# Fitting a nanobody to a response regulator's helices

Burying nonpolar surface can hold two proteins together, but burying a charge without a partner is costly. This site, on a response regulator transcription factor from Actinomycetes, poses both sides of that problem: its helices and loops expose glycine, alanine and leucine right beside acidic side chains and a lysine.

Target sequence: MVAPRITAKLIEVALPHLAPPDAGAREGALSALTERERDVFLQVARGLTNSEIAQTLHLSESTVKAHFGRILVKLDLPSRVQAVILAYELGIVSPGS

Starting nanobody (VHH): QVQLQESGGGLVQAGGSLRLSCAASGTLSNIFSMGWYRQAPGKEREFVATIFSRGNIAYADSVKGRFTISRDNAKNTVYLQMNSLKPEDTAVYYCAVFLFLLRLKSYWGQGTQVTVSS

Backbone model:
């Protein structure tokens, strides 16, 4: 299993050669998420572990897991890797930042 | 390729209702979402409503409680029931389908005009 930061980095370097982010899809996806779920989604896309997200957002690790579980359900995503890919495709996280 | 056919737009008095339809055809694997967007003259296109592949739904705040999105999966058709219409709902309404496997691809309809008179 590749560490979350390495996985996010591989996706980040692959995506700069793709089409510009779809702003319409971004608005739809973000409207499905609560503010807290958006916060968690951003940190997951940056490659943080649940422990690191919990520390960053001042939440328990179990709360972070619950938020991320809801994100996957709401956006119909099968895995953490797909959530990171989607975040880059939506332009929520930009390559090189 | 995906082709989208919108219908159901028109002129309606404030307080009235309209139902928009969008039939999608072509290669429709890996649907991420199907939804509605609108653009008023001089404004940017804005999100209205979307339904995700497993039926989860999101609405823009400005339409919650008044608009209802639904889908007929057998026909790959998405509907927008618009109730309690207001003049500020006047716009061209676009259907969009987003497919997602490794990357996101978007397909857009030609748009249907909705005009709400006071």
């Amino acid at each position: 299993m590749v560490a979350p930061r390495i996985t996010a980095k591989l996706i980040e370097v692959a995506l700069p050669h793709l089409a510009p982010p779809d702003a319409g899809a971004r608005e739809g996806a973000l409207s499905a998420l609560t503010e807290r779920e958006r916060d968690v989604f951003l940190q997951v896309a940056r490659g943080l572990t649940n422990s690191e997200i919990a520390q960053t957002l001042h939440l328990s690790e179990s709360t972070v897991k619950a938020h991320f579980g809801r994100i996957l359900v709401k956006l119909d995503l099968p895995s953490r890797v797909q959530a990171v890919i989607l975040a880059y495709e939506l332009g929520i996280v930009s390559p090189g930042s | 390729q995906v082709q989208l056919q919108e219908s159901g737009g028109g002129l309606v008095q404030a307080g009235g209702s309209l139902r928009l339809s969008c039939a999608a055809s072509g290669t429709l694997s890996n649907i991420f979402s199907m939804g509605w967007y609108r653009q008023a003259p001089g404004k940017e296109r804005e999100f209205v409503a979307t339904i995700f592949s497993r039926g989860n739904i999101a609405y823009a705040d400005s339409v919650k409680g008044r608009f209802t999105i639904s889908r007929d999966n057998a026909k790959n058709t998405v509907y927008l029931q618009m109730n309690s219409l207001k003049p500020e709902d006047t716009a061209v309404y676009y259907c969009a389908v987003f497919l997602f496997l490794l990357r996101l691809k978007s397909y857009w309809g030609q748009g249907t005009q909705v005009t709400v008179s006071s």

Every structure and binding effect described here is a computer prediction, with nothing measured. Residues are numbered sequentially along each chain, without an antibody numbering scheme. Each step changes the parent, meaning the best design so far.

## CDR3 and the acidic side chains

Step 1 combines F98R, R103V and S106Y in CDR3, and the variant scores below the parent. In the parent, F98 lies against target D22 and A25, R103 touches target E89, and S106 hydrogen-bonds to D22. Arginine might seem a natural partner for this acidic edge, but the variant cannot be placed reliably on the target, and no single substitution can be blamed.

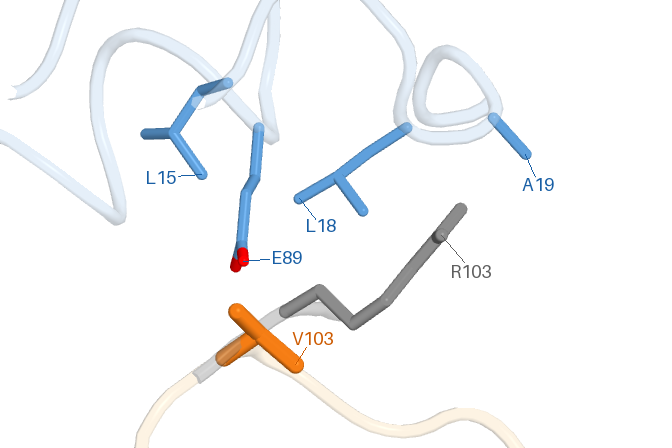
R103V near target L15, L18, A19 and E89, with the old side chain gray, the new one orange and target residues blue. In every panel, a dashed line is a polar contact in that particular model; the text goes by what most predictions agree on, which may be fewer bonds.

Step 2 tries F32M, R103N and L104E, giving a much poorer predicted binder. The parent's F32, in CDR1, covers target L75 and L86, while L104 rests against target E89 and hydrogen-bonds to it through the backbone. The new binding geometry is uncertain, but removing a positive charge and adding a negative one beside E89 plausibly causes repulsion.

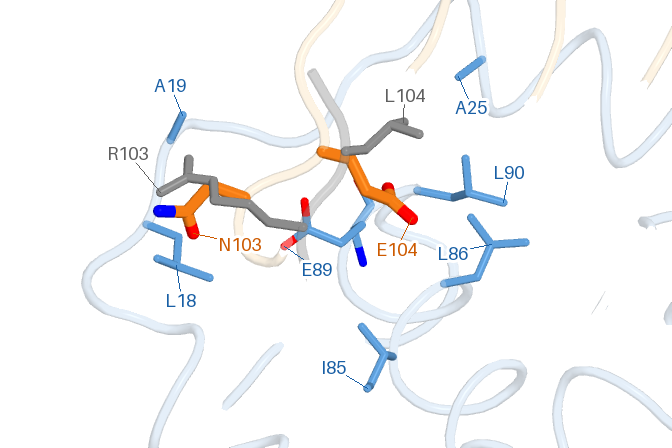
L104E and R103N, overlaid on the parent's pose, near target A25, L86, E89 and L90.

## CDR2 and the aromatic contacts

Step 3 changes CDR2 with T50R, F52D and Y59S, and comes out far behind in the prediction. T50 and Y59 only graze target G28 and S31, whereas F52 sits on target A32 and L75. No dependable pose emerges. Bringing charges to a largely nonpolar patch is a likely cost.

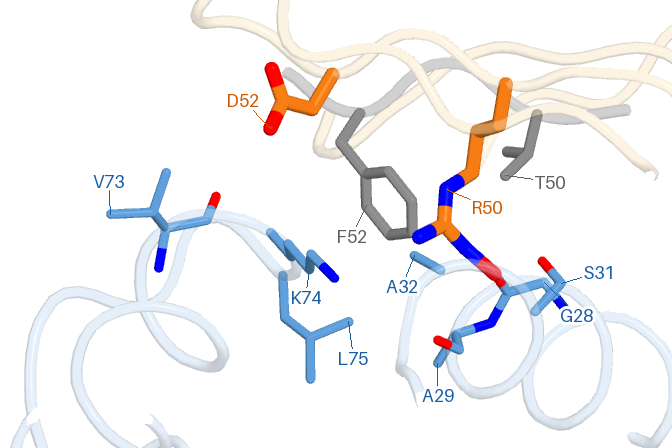
F52D and T50R near target G28, S31, A32 and L75.

In step 4, N56D, A58L and S106Y are predicted to weaken binding sharply. The parent's N56 hydrogen-bonds to the backbone of target K74, and A58 fits against target S31 and A32. Aspartate lacks asparagine's donor group, leucine may be too bulky, and tyrosine replaces the serine bonded to target D22. Without a trustworthy pose, these remain suspicions.

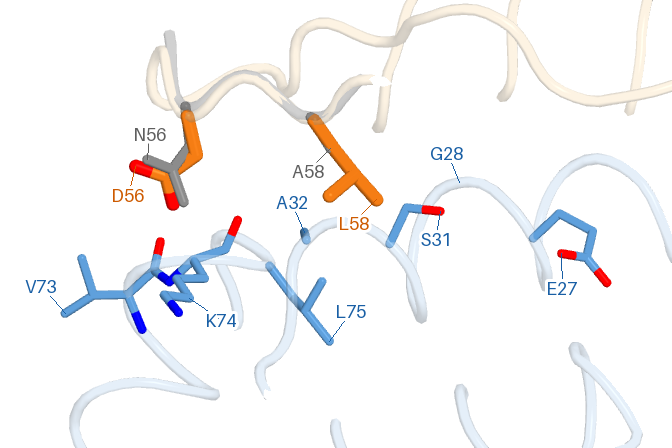
A58L and N56D, overlaid on the parent's pose, near target S31, A32 and K74.

Step 5, with F32I, F100L and R103F, also scores far below the parent. It removes the rings that cover target L75 and L86 (from CDR1) and L77, I85 and L86 (from CDR3), along with the arginine beside target E89. All the replacements are hydrophobic, yet the model finds no convincing placement, so shape or charge presumably matters too.

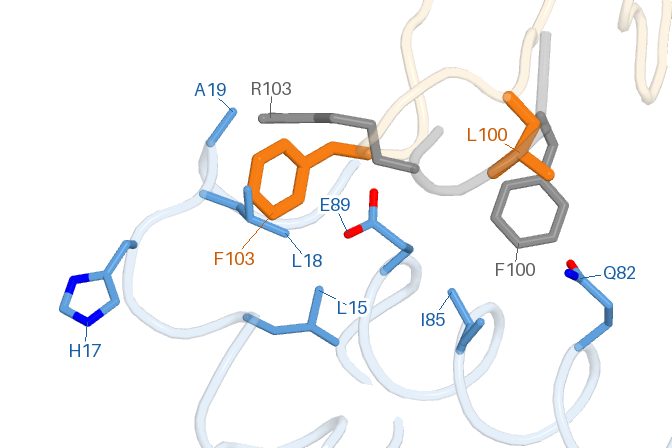
F100L and R103F, overlaid on the parent's pose, near target L15, Q82, I85 and E89.

Step 6 makes R54G alone, which is predicted to weaken binding. The parent's arginine lies against target D76 and forms a salt bridge with it. Glycine can do neither, and the pose becomes uncertain, suggesting that this parent relies on the arginine.

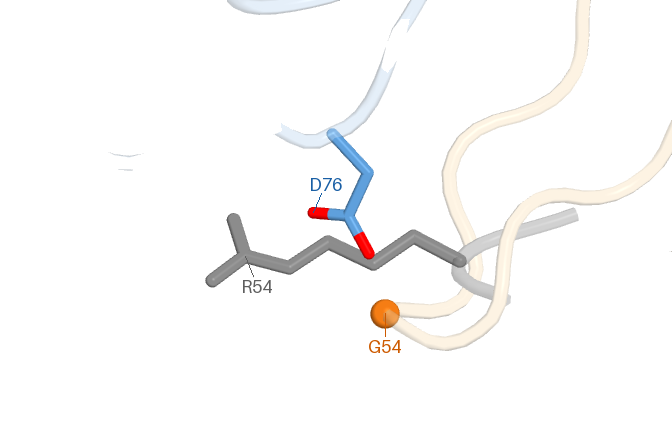
R54G beside target D76.

In step 7, F52L comes out ahead in the prediction and becomes the parent. Where the ring sat on target A32 and L75, leucine only brushes those residues, G28 and K74. The binder's F32 gains contact with target A29, but its F47 and A58 leave target S31, and N56 loses its bond to the K74 backbone. These contacts do not explain the gain; perhaps a smaller side chain lets the surfaces settle more comfortably.

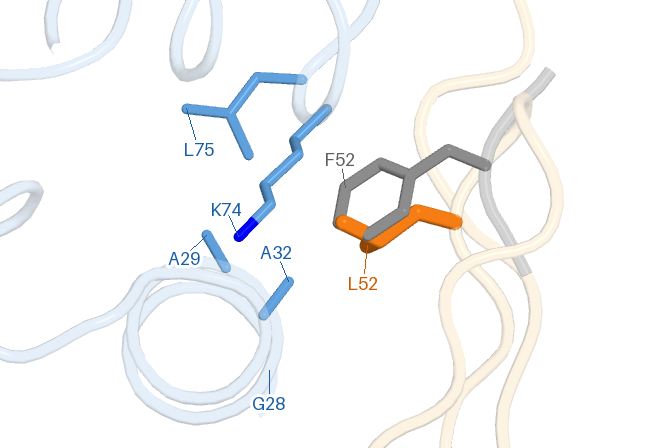
F52L among target G28, A29, A32, K74 and L75.

Step 8 combines S53F, N56Q and F98L and scores level with the parent, so none is kept. Binder position 53 trades a hydrogen bond to target D76 for simple contact, Q56 touches target A32 as asparagine did, and L98 reaches target D22 as well as A25. Framework Y37 gains a hydrogen bond to D22, while F32 leaves target A29. The changes may be minor or may cancel.

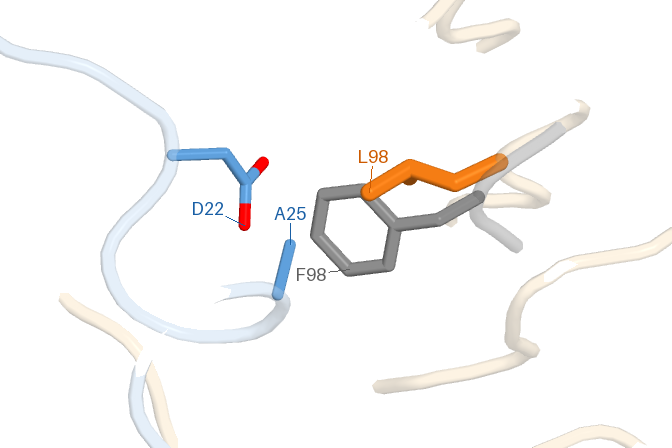
F98L beside target D22 and A25.

## CDR1 and CDR3 against the helices

Step 9, S33L in CDR1, is predicted to strengthen binding and is carried forward. Serine had no consistent partner, but leucine reaches target A25. The binder's L52 now meets target A29, and Y37 hydrogen-bonds to target D22. That bond also appeared in step 8 without a net benefit, so the added nonpolar contact is the likelier explanation: alanines leave room on a helix for a longer side chain to fill.

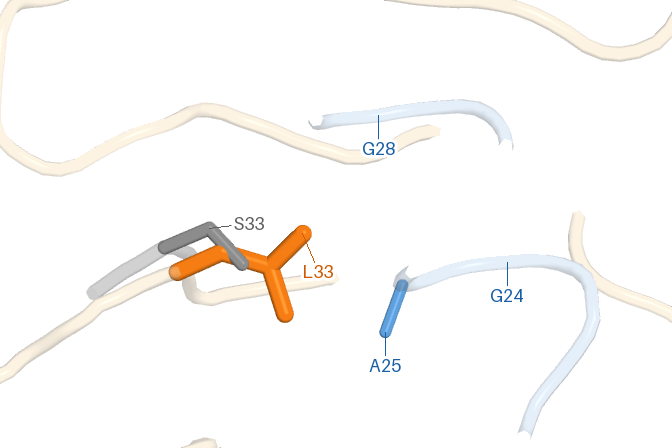
S33L beside target G24, A25 and G28.

With F100E, step 10 yields a far poorer predicted binder. The parent's ring spans target L77, Q82, I85 and L86. Glutamate gives up that coverage and brings its negative charge near target E89, probably a double penalty. The binder's L104 picks up target L86, while R103 loses target L15.

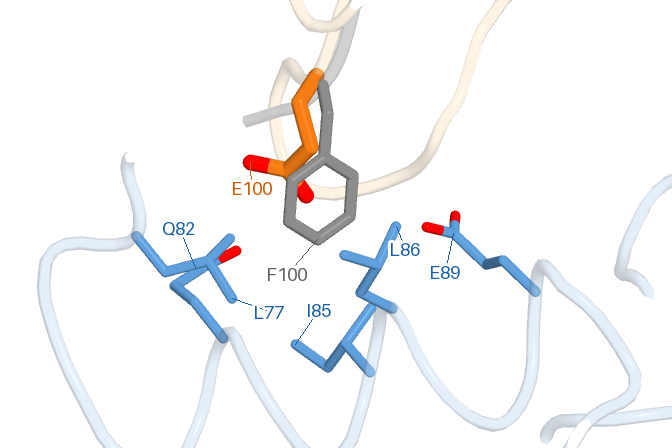
F100E among target L77, Q82, I85, L86 and E89.

Step 11 introduces T50I, N56I and F100V, and falls far behind in the prediction. In this parent, T50 touches target G24, and N56 hydrogen-bonds to target S31 and contacts A32. Isoleucine cannot make that bond, and valine is probably too short to cover the patch under F100. The pose is unreliable and the effects cannot be separated.

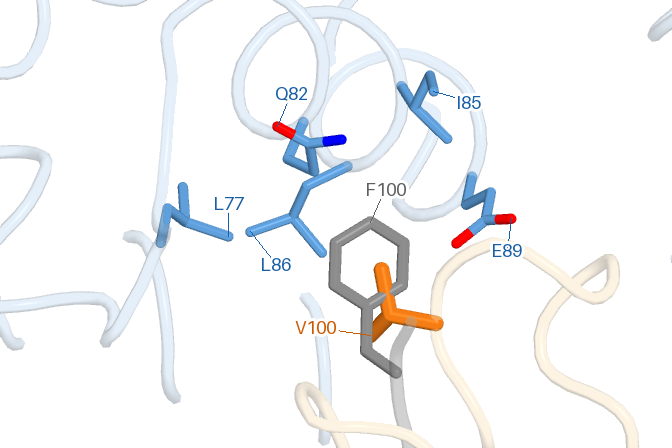
F100V near target L77, Q82, I85, L86 and E89.

Step 12, F100Y, leaves predicted binding about the same and is not adopted. Tyrosine preserves the ring's contacts and adds hydrogen bonds to the backbone of target Q82 and L86. Those bonds may only repay the cost of taking a hydroxyl out of water. Of the replacements tried here, only this aromatic one holds level.

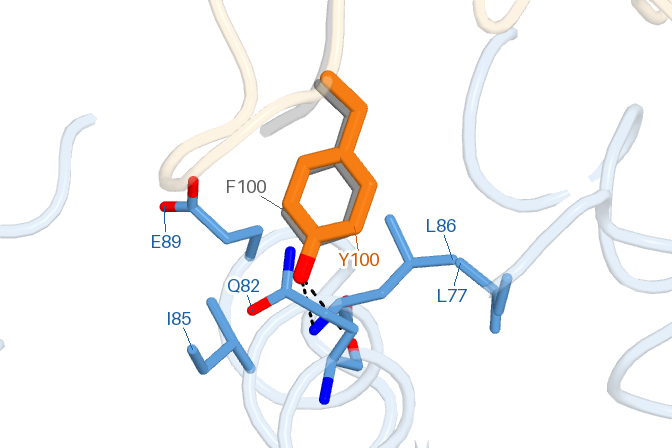
F100Y among target L77, Q82, I85, L86 and E89.

## Around the target's K74, D76 and Q82

Step 13 brings together R54Y, N56Q and L101N and scores below the parent. Tyrosine touches target V73 but gives up arginine's hydrogen bond to that backbone and its salt bridge with target D76. Q56 leaves target S31 and A32 for K74, while position 101 still only skims target Q82. Elsewhere, the binder's L33 loses target A25, and Y37 shifts from target D22 to G24. The lost polar bonds may contribute, though no substitution is isolated.

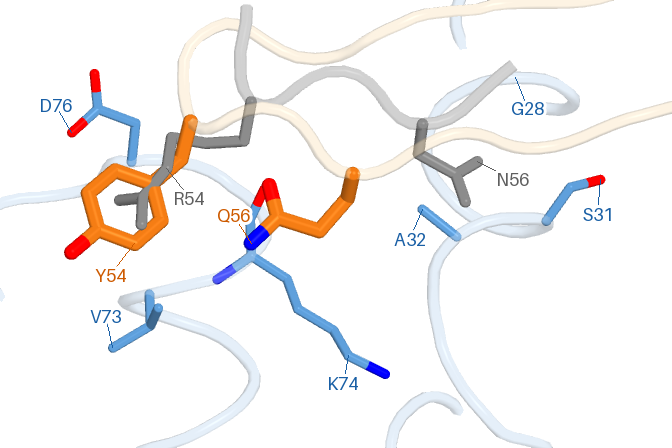
R54Y and N56Q near target S31, A32, V73, K74 and D76.

Step 14 tests F98M, with no clear change in predicted binding, and the parent stays. Methionine keeps contact with target D22 but not A25, and the binder's L52 slips off target A29. As in step 8, position 98 seems to accept a nonpolar side chain without a ring.

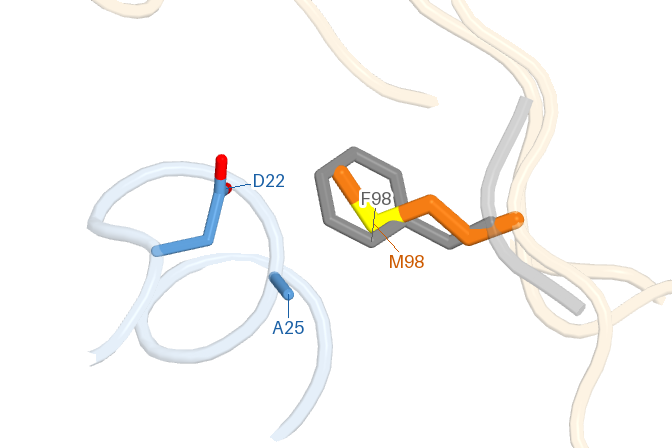
F98M beside target D22 and A25.

Step 15 combines F32L, R54G and N56S into a better predicted binder, which becomes the parent. L32 covers target L75 and L86, where phenylalanine touched A29 and L86. G54 gives up the arginine's bonds to target V73 and D76 but makes a main-chain hydrogen bond with the backbone of target K74. S56 leaves target S31 and A32 to rest against K74. Meanwhile, the binder's L33 moves from target A25 to G28 and A29, and Y37 trades target D22 for the G24 backbone.

R54G alone was unfavorable in step 6, so its effect appears to depend on its surroundings. With smaller neighbors at 32, 52 and 56, a flexible glycine may let CDR2 nestle against the target's backbone. The credit belongs to the combination.

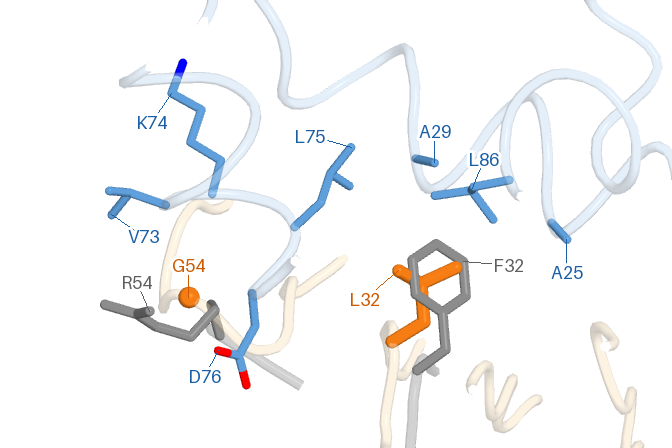
F32L and R54G near target A29, V73, K74, L75, D76 and L86.

In step 16, L101D scores about even with the parent and is left behind. Leucine only grazed target Q82, and aspartate finds no lasting partner. The charge probably stays in water, unlike the glutamate tried next door at position 100.

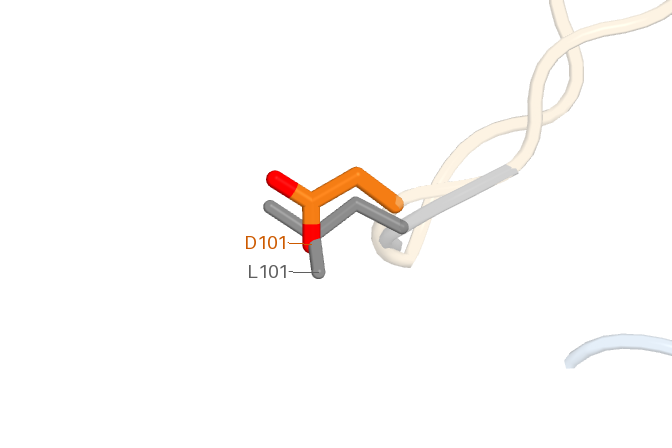
L101D, with no target residue close enough to be drawn.

Step 17, S53A, makes little difference in the prediction, so serine stays. Alanine drops the hydrogen bond to target D76 and only lightly touches K74, L75 and D76. Together with step 8, this suggests that the bond contributes little.

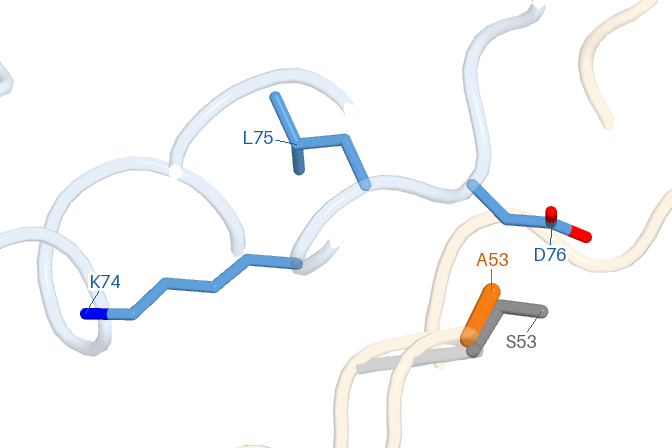
S53A beside target K74, L75 and D76.

## The assembled interface

The best design overall comes from step 15 and carries F32L, S33L, F52L, R54G and N56S. It is a far better predicted binder than the start, and its interface is modelled with confidence.

Final sequence: QVQLQESGGGLVQAGGSLRLSCAASGTLSNILLMGWYRQAPGKEREFVATILSGGSIAYADSVKGRFTISRDNAKNTVYLQMNSLKPEDTAVYYCAVFLFLLRLKSYWGQGTQVTVSS

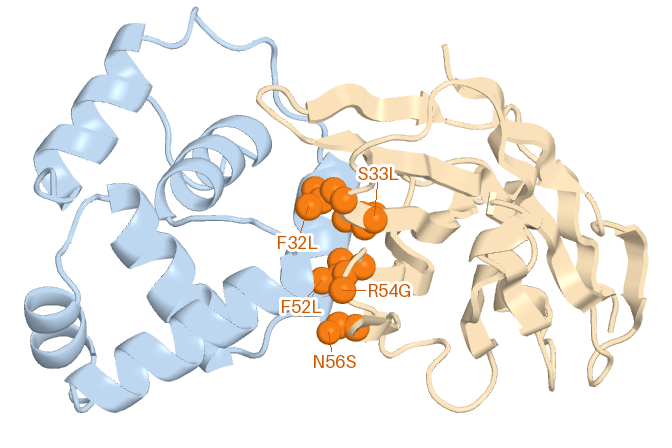
The whole final complex, with the target pale blue, the binder pale orange and side chains that differ from the start shown as orange spheres.

## What this target wants

The predictions favor an aromatic ring at binder position 100, phenylalanine or tyrosine, over target L77, Q82, I85 and L86. They favor leucine at 33 and 52, against the small helix residues G28, A29 and A32. Leucine at 32 covers target L75 and L86 and comes as a package with glycine at 54 and serine at 56, which meet target K74.

At the acidic edge, the favored design keeps R103 in a salt bridge with target E89, L104 against the same residue, and S106 and W108 hydrogen-bonded to target D22. Framework Y37 and F47 lie along target G24 to S31. None of these positions is tested alone, so their individual worth is uncertain. Binder positions 53 and 101 look permissive, and 98 accepts other nonpolar residues.

The predictions argue most directly against an acid at binder position 100, near target E89, and against removing R54 from the starting design on its own. Combined substitutions also caution against smaller aliphatic residues at 100, an acid at 104 and charges at 50 and 52. Overall, this surface appears to reward well-fitted nonpolar side chains more than extra side-chain hydrogen bonds.